Researcher: The site on molybdopterin synthase sulfur carrier subunit mixes exposed aromatic rings, charged side chains and a glycine tail that offers little but backbone. How can an antibody Fv suit all three?

Target: MIKVLFFAQIREIIGESSLELQAQGQSISELLRNLSQRNSRFALALQDKKVLCSVNKVLVDELYIIQDGDEVAFFPPVTGG

Starting Fv, numbered sequentially along each chain: VH: QVQLVQSGGGVVQPGRSLKLSCLASGYTRSVLSLNWVKQRPGRGLEWIGRIFVAKDTTHYNQDFKDRFTISRDKSKNTLYLQMNSLRPEDTAVYYCARLGLFAIDDWGQGTLVTVSS VL: DIQMTQSPSTLSASVGDRVTITCKASENISDSLSWYQQKPGKAPKLLIYGADFLETGVPSRFSGSGSGTDFTLTISSLQPDDFATYYCGQDYSIVLTFGQGTKVEVK

Folding the sequences together gives this model.
């Protein structure tokens, strides 16, 4: 079981700040694909944007393999950083 | 374990300079910037400025920009605050603070600076 | 600069009370709002980030809510360890700013 967090515009479009699901063994790219298939709000929030990802507050790329108990966050690029 | 260990404070006369240090160690979490925060006795938190770790770019609260300079030494993992032309109102505890991806997630123990004649 | 205004400045409460602190931003900061706890002689400690996410190790009696300009920190049942000063802070802009603080003290 992992926890997935959404920030800023992604949270607003999806309408949820977090959810829990089984995803251990998947890559981040596989998780994004599966989340995008849940409904049109998820697809809009996650596929057409330069979405950044972290695992346990460490920035990762789409090749990261999810572990049980991971906290995965999706957020847009920050301005000014 | 992540730690910010501060040093360099003390009692100084008005008009003098002081350089504060903040040693960062043990981090596994991502970091965006290192920051300095001032707290006068019995008062709130006042942000001084930051240095972004990617390019060493600095940004300052305008109230401090002309007298205070932030720098760091990557080889020593050390953040610095150079304070010039010190005034009695600069008497405060100074914190270094680490901004991660989403918040300030670690603070140093604080360094007391006392400016008095 | 984005101004952060906390309310109330001081709050008297008893163990077991539900405590609510508010923070208002002078412009939209989305969910880039954090809450910090500070005890006398100690550095601040992160409680809440992203407006409503609990930092690791923080008791579940703490919760946050809000987005845009209006934010709330709630302590569902105040404990002796919770008497402290609380600050909101935004990192939406390049210039970071904090609220003036809310001191929660024994009634």
């Amino acid at each position: 079981m992992i926890k997935v967090l959404f920030f800023a515009q992604i949270r607003e479009i999806i309408g949820e700040s977090s959810l829990e699901l089984q995803a251990q063994g998947q890559s981040i790219s596989e998780l994004l694909r599966n989340l995008s298939q849940r409904n049109s709000r998820f697809a809009l929030a996650l596929q057409d944007k330069k979405v950044l990802c972290s695992v346990n507050k460490v920035l990762v790329d789409e090749l990261y393999i999810i572990q049980d108990g991971d906290e995965v966050a999706f957020f847009p690029p920050v301005t000014g950083g | 374990q992540v730690q910010l260990v501060q040093s360099g404070g003390g009692v100084v006369q008005p008009g003098r300079s002081l350089k504060l240090s903040c040693l960062a160690s043990g981090y596994t979490r991502s970091v965006l910037s290192l920051n300095w925060v001032k707290q006068r006795p019995g008062r709130g938190l006042e942000w001084i400025g930051r240095i972004f770790v990617a390019k060493d770019t600095t940004h300052y609260n305008q109230d401090f920009k002309d007298r205070f300079t932030i720098s760091r030494d990557k080889s020593k993992n050390t953040l610095y605050l150079q304070m010039n032309s010190l005034r009695p109102e600069d008497t405060a505890v100074y914190y270094c603070a680490r901004l991660g991806l989403f918040a300030i997630d670690d603070w140093g123990q604080g360094t007391l600076v006392t400016v008095s004649s | 600069d984005i101004q952060m205004t906390q309310s109330p400045s001081t709050l008297s409460a008893s163990v077991g009370d539900r405590v609510t602190i508010t923070c208002k931003a002078s412009e939209n900061i989305s969910d880039s709002l954090s809450w910090y706890q500070q005890k006398p002689g100690k550095a601040p400690k992160l409680l809440i980030y992203g407006a409503d996410f609990l930092e690791t190790g923080v008791p579940s009696r703490f919760s946050g809510s809000g987005s845009g300009t209006d934010f709330t920190l709630t302590i569902s049942s105040l404990q002796p360890d919770d008497f402290a000063t609380y600050y909101c802070g935004q990192d939406y802009s390049i210039v970071l700013t904090f609220g003036q603080g809310t001191k929660v003290e024994v009634k």

Modeller: Each candidate is compared with the template, the best design so far. All structures and binding outcomes here are computed, not measured.

Researcher: What about heavy-chain Phe102Ile? The ring rests on target Phe7, Ala73 and Phe75.

Modeller: It is expected to hurt badly. No reliable pose emerges, perhaps because isoleucine cannot cover that aromatic patch.

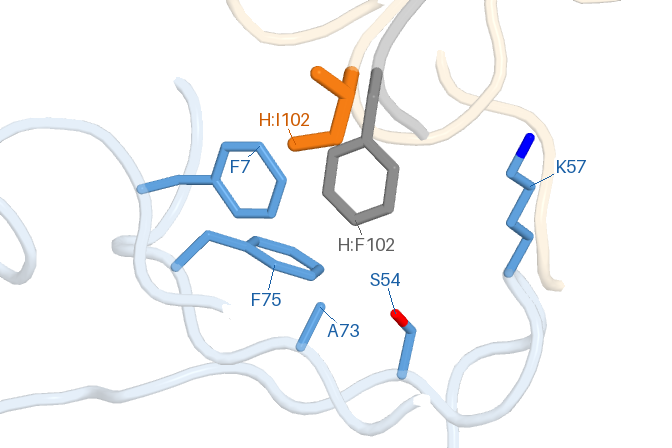
Heavy-chain Phe102Ile near target Phe7, Ala73 and Phe75, with the old side chain gray, the new orange and the target blue. Each close-up shows one of several predicted models, with close polar atoms joined by dashes; the text follows the consensus of the predictions, so the two can differ.

Researcher: And heavy-chain Arg29Tyr + Arg50Lys? Arg29 lies against target Lys57; Arg50 has no lasting contact.

Modeller: Predicted affinity increases, making this the template. Tyr29 meets Lys57 without charge repulsion, Lys50 hydrogen-bonds to the target's Gly81 backbone, and heavy-chain Leu99 reaches Gly81, though light-chain Tyr49 loses its Lys57 bond. Either substitution could be responsible.

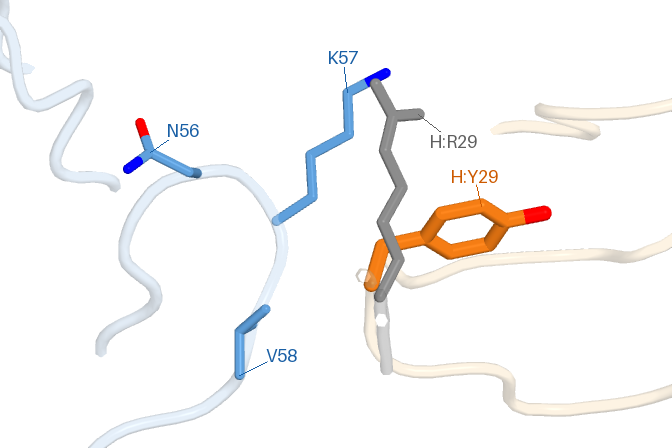
Heavy-chain Arg29Tyr beside target Lys57.

Researcher: Light-chain Gly50Asn + Phe53Leu? Gly50's backbone bonds to target Arg11; Phe53 covers target Leu5, Phe7, Arg11 and Ser17.

Modeller: The modelled interface deteriorates sharply, leaving no dependable pose. Crowding at 50 or losing the ring could explain it.

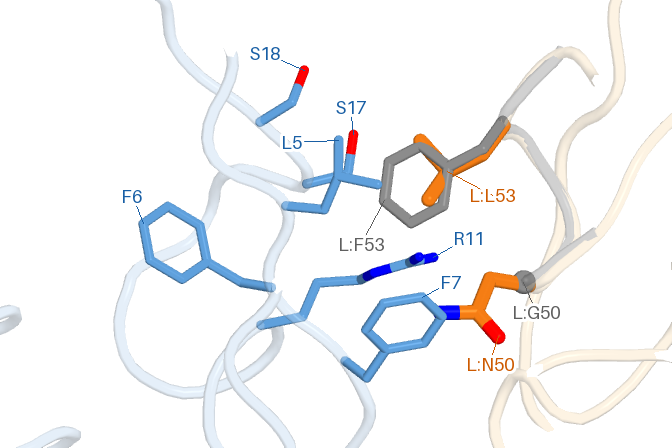
Light-chain Gly50Asn + Phe53Leu overlaid on the earlier pose, near target Phe7 and Arg11.

Researcher: Heavy-chain Leu101Trp + light-chain Phe53Leu? Leu101 touches target Lys57 and Leu59, and Phe53 sits as before.

Modeller: This is computed to be very unfavorable, with the placement uncertain. Tryptophan may be too bulky, but Phe53Leu is again a suspect.

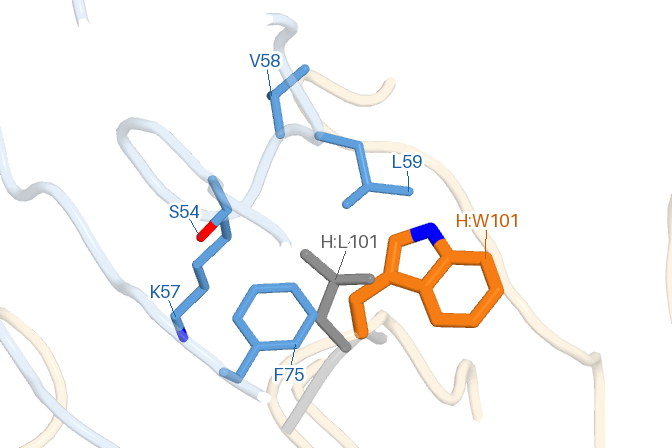
Heavy-chain Leu101Trp overlaid on the earlier pose, near target Lys57 and Leu59.

Researcher: Heavy-chain Ser30Ile + light-chain Ser30Leu? The first serine bonds to the target backbone at Lys57 and Leu59; the second grazes target Ala8 and Glu12.

Modeller: Predicted affinity decreases greatly. Isoleucine touches Leu59 and leucine Ala8, but both hydrogen bonds vanish, as do the Gly81 contacts of heavy-chain Lys50 and Leu99. Nonpolar contact seems a poor substitute.

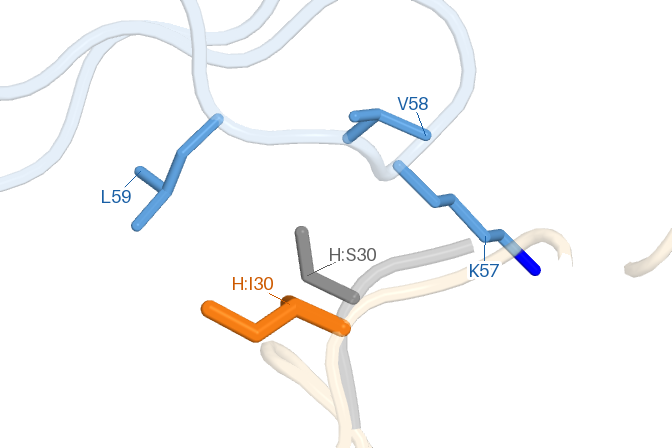
Heavy-chain Ser30Ile beside target Lys57 and Leu59.

Researcher: Light-chain Phe53Asp + Tyr92Val? Phe53 lies over target Leu5 and Phe7, while Tyr92 only brushes target Gly80.

Modeller: The pair is predicted to be very harmful. No trustworthy pose remains, plausibly because a carboxylate suits that nonpolar surface poorly.

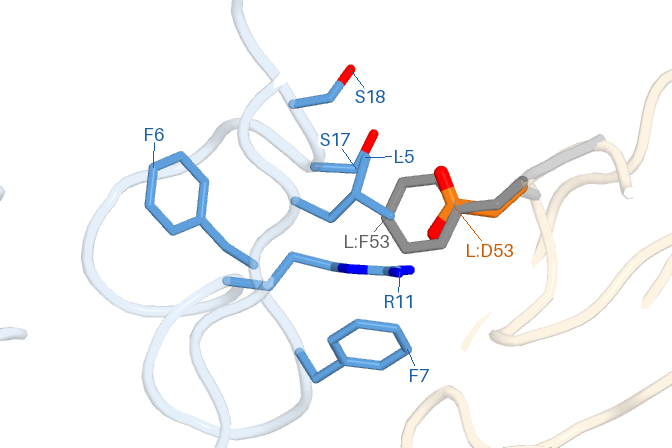
Light-chain Phe53Asp overlaid on the earlier pose, near target Leu5 and Phe7.

Researcher: Light-chain Tyr49Lys + Phe53Asp? Both rings touch target Leu5 and Phe7; framework Tyr49 also meets target Lys57 and bonds to Glu71.

Modeller: Again the modelled interface deteriorates severely, without a reliable pose. Two charges probably cannot replace the aromatic cover over Phe7.

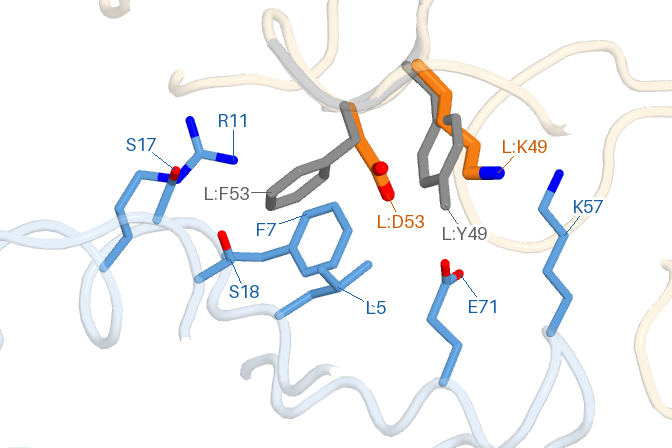
Light-chain Tyr49Lys + Phe53Asp overlaid on the earlier pose, near target Phe7, Lys57 and Glu71.

Researcher: Heavy-chain Leu32Ile + Leu99Phe? Leu32 skims target Gly81, and Leu99 rests against it.

Modeller: These are expected to help, and they enter the template. Both new residues contact Gly81, and heavy-chain Ser33 gains a bond to its backbone. Together they may enclose the tail more snugly.

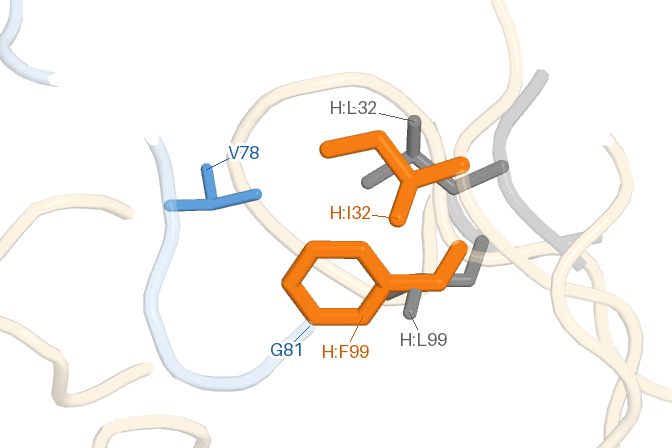
Heavy-chain Leu32Ile + Leu99Phe near target Val78 and Gly81.

Researcher: Heavy-chain Ser33Gly + light-chain Tyr49Pro? Ser33 makes that Gly81 bond; Tyr49 contacts target Phe7, Lys57 and Glu71.

Modeller: Predicted affinity decreases steeply. Gly33 hardly reaches Gly81 and Pro49 holds no stable contact, so losses at two separate patches probably contribute.

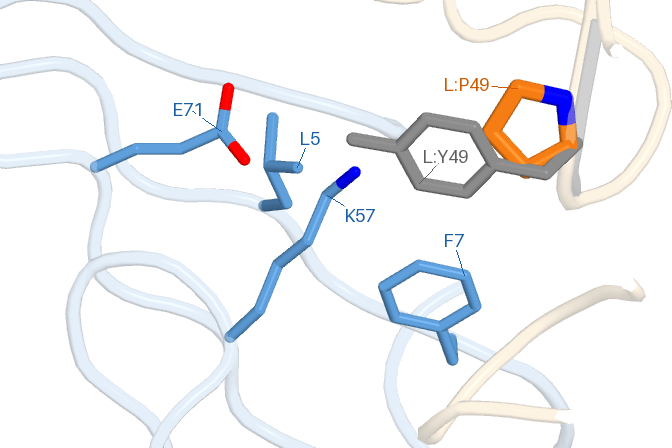
Light-chain Tyr49Pro near target Phe7, Lys57 and Glu71.

Researcher: Heavy-chain Lys50Glu + light-chain Gly50Phe? Lys50 bonds to target Gly81, and Gly50 to target Arg11.

Modeller: That is computed to be highly unfavorable, with no credible pose. Glutamate might repel the target's terminal carboxylate, and phenylalanine might not fit.

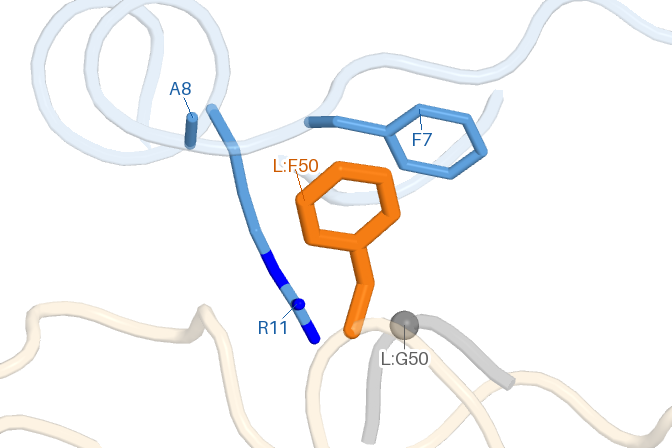
Light-chain Gly50Phe near target Phe7, Ala8 and Arg11.

Researcher: Heavy-chain Tyr29Trp + Ser30Tyr? Tyr29 leans on target Lys57, and Ser30 bonds to the backbone there and at Leu59.

Modeller: They are expected to hurt. Trp29 loses steady contact and Tyr30 touches target Val58 instead. Heavy-chain Phe102 reaches Lys57, which apparently does not compensate for the lost contacts.

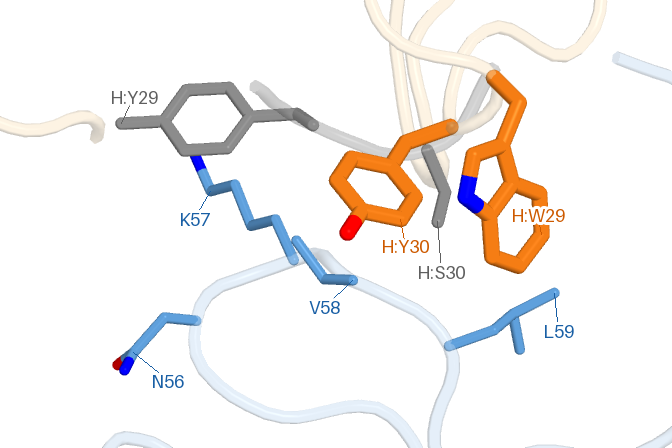
Heavy-chain Tyr29Trp + Ser30Tyr near target Lys57, Val58 and Leu59.

Researcher: Light-chain Asp52Ser + Ser93Asp? Asp52 forms a salt bridge with target Arg11 and bonds to Ser17; Ser93 grazes the tail.

Modeller: The pair is predicted to be harmless but no better, so the template stays. Both new residues make only glancing contact, while heavy-chain Lys50 settles against Gly81. That salt bridge may be dispensable, since light-chain Asp31 also pairs with Arg11.

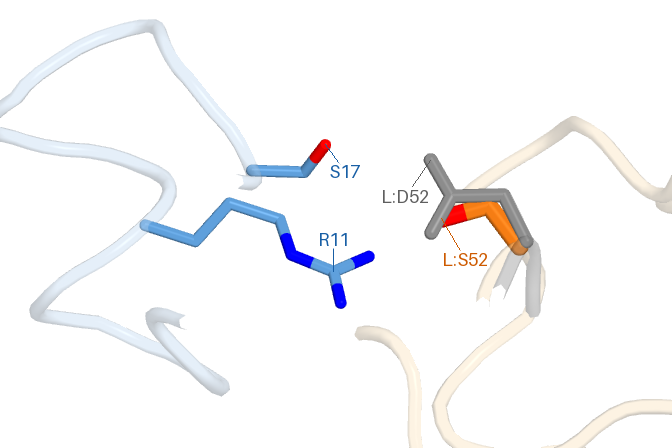
Light-chain Asp52Ser near target Arg11 and Ser17.

Researcher: Heavy-chain Phe52Lys? In the template, the ring scarcely meets target Gly80 and Gly81.

Modeller: The modelled interface improves, and this becomes the template. Lys52 bonds to the target's Thr79 backbone, and heavy-chain Lys50 closes against Gly81. Exposed backbone carbonyls likely suit a flexible donor better than a ring.

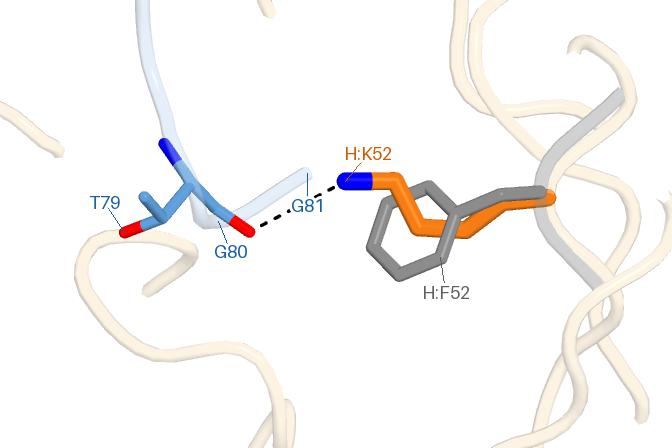
Heavy-chain Phe52Lys beside target Thr79, Gly80 and Gly81.

Researcher: Light-chain Asp31Asn + Gly50Arg? Asp31 bonds to the target's Ala8 backbone and salt-bridges Arg11, which Gly50 also contacts.

Modeller: Predicted affinity decreases markedly. Asn31 keeps the Ala8 bond but not the salt bridge, and Arg50 presses on target Phe7. Light-chain Tyr49 and Asp52 lose hydrogen bonds, and heavy-chain Phe102 leaves target Ala73. Crowding and extra positive charge near Arg11 are both plausible causes.

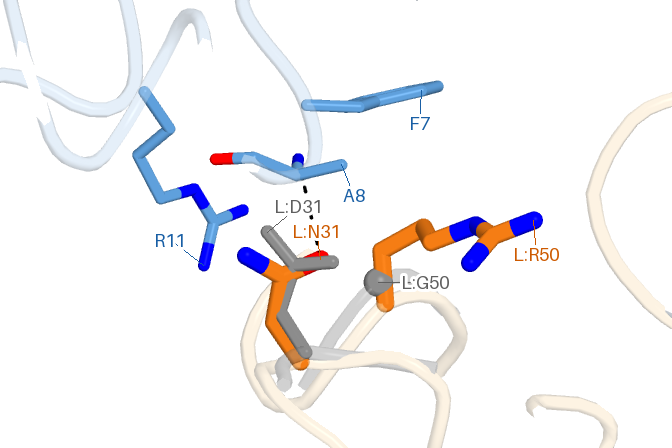
Light-chain Asp31Asn + Gly50Arg near target Phe7, Ala8 and Arg11.

Researcher: Heavy-chain Leu101Arg? The leucine sits against target Lys57 and Leu59.

Modeller: It is predicted to be harmful. Arginine keeps both contacts and adds target Phe75, while light-chain Ser30 loses a bond to target Glu12. A positive charge beside Lys57 may outweigh the added reach.

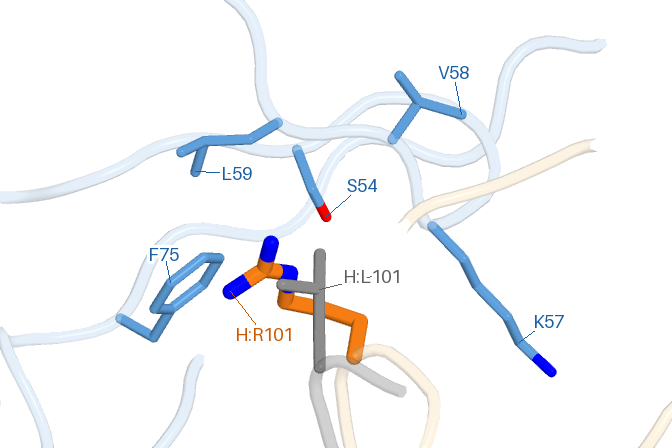
Heavy-chain Leu101Arg near target Lys57, Leu59 and Phe75.

Researcher: Light-chain Gly50Ile alone? Glycine contributes its backbone bond to target Arg11.

Modeller: It is expected to hurt. The bond survives and isoleucine touches target Phe7, but light-chain Tyr49 loses Phe7, heavy-chain Phe102 loses Ala73, and the Glu12 bond disappears. Despite new contacts elsewhere, a side chain here seems to displace its neighbors, consistent with the other substitutions at this position.

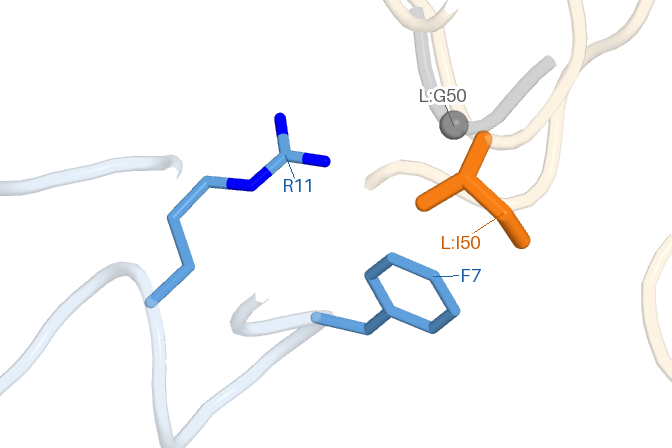
Light-chain Gly50Ile beside target Phe7 and Arg11.

Researcher: Heavy-chain Phe99Asp + light-chain Tyr49Arg? Phe99 rests on target Gly81; Tyr49 contacts target Phe7, Lys57 and Glu71.

Modeller: The modelled interface deteriorates drastically, and no pose is convincing. Each charge may face a like one, at the target's terminus and Lys57 respectively.

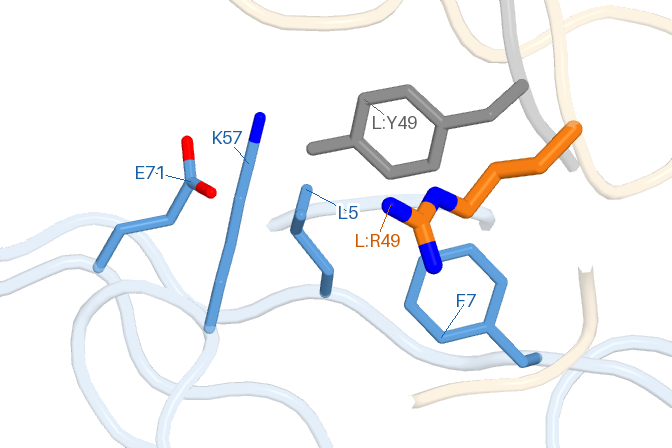
Light-chain Tyr49Arg near target Phe7, Lys57 and Glu71.

Researcher: Which design comes out best?

Modeller: The one carrying heavy-chain Arg29Tyr + Leu32Ile + Arg50Lys + Phe52Lys + Leu99Phe. Its predicted binding is far better than the starting design's, with a confidently modelled interface.

Final Fv: VH: QVQLVQSGGGVVQPGRSLKLSCLASGYTYSVISLNWVKQRPGRGLEWIGKIKVAKDTTHYNQDFKDRFTISRDKSKNTLYLQMNSLRPEDTAVYYCARFGLFAIDDWGQGTLVTVSS VL: DIQMTQSPSTLSASVGDRVTITCKASENISDSLSWYQQKPGKAPKLLIYGADFLETGVPSRFSGSGSGTDFTLTISSLQPDDFATYYCGQDYSIVLTFGQGTKVEVK

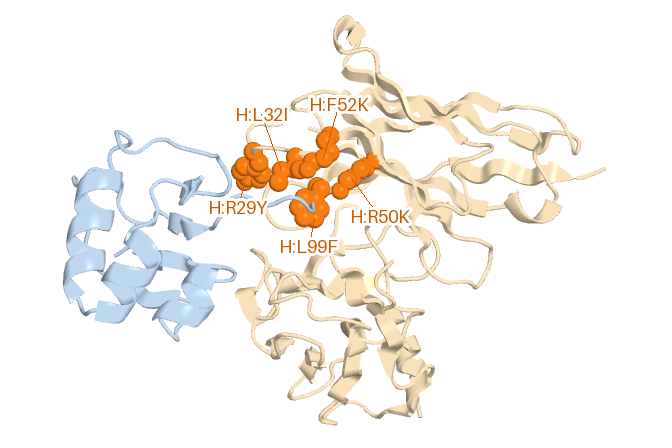
The final complex, target pale blue and binder pale orange, with changed side chains as orange spheres.

Researcher: So what does this target want?

Modeller: The predictions favor aromatic cover around target Phe7, from heavy-chain Phe102 and light-chain Tyr49 and Phe53, though only Phe102 is tested alone. Around target Lys57 and Leu59, they favor uncharged heavy-chain residues: Tyr29, a small hydrogen-bonding Ser30 and Leu101. Beside target Arg11, they favor light-chain Gly50 and probably an acidic Asp31. The tail appears to want donors from heavy-chain Ser33, Lys50 and Lys52, with nonpolar support from Ile32 and Phe99. They argue against bulk at light-chain 50, replacing the rings over Phe7, positive side chains crowding Lys57 and, more tentatively, acidic ones pressed against the terminus.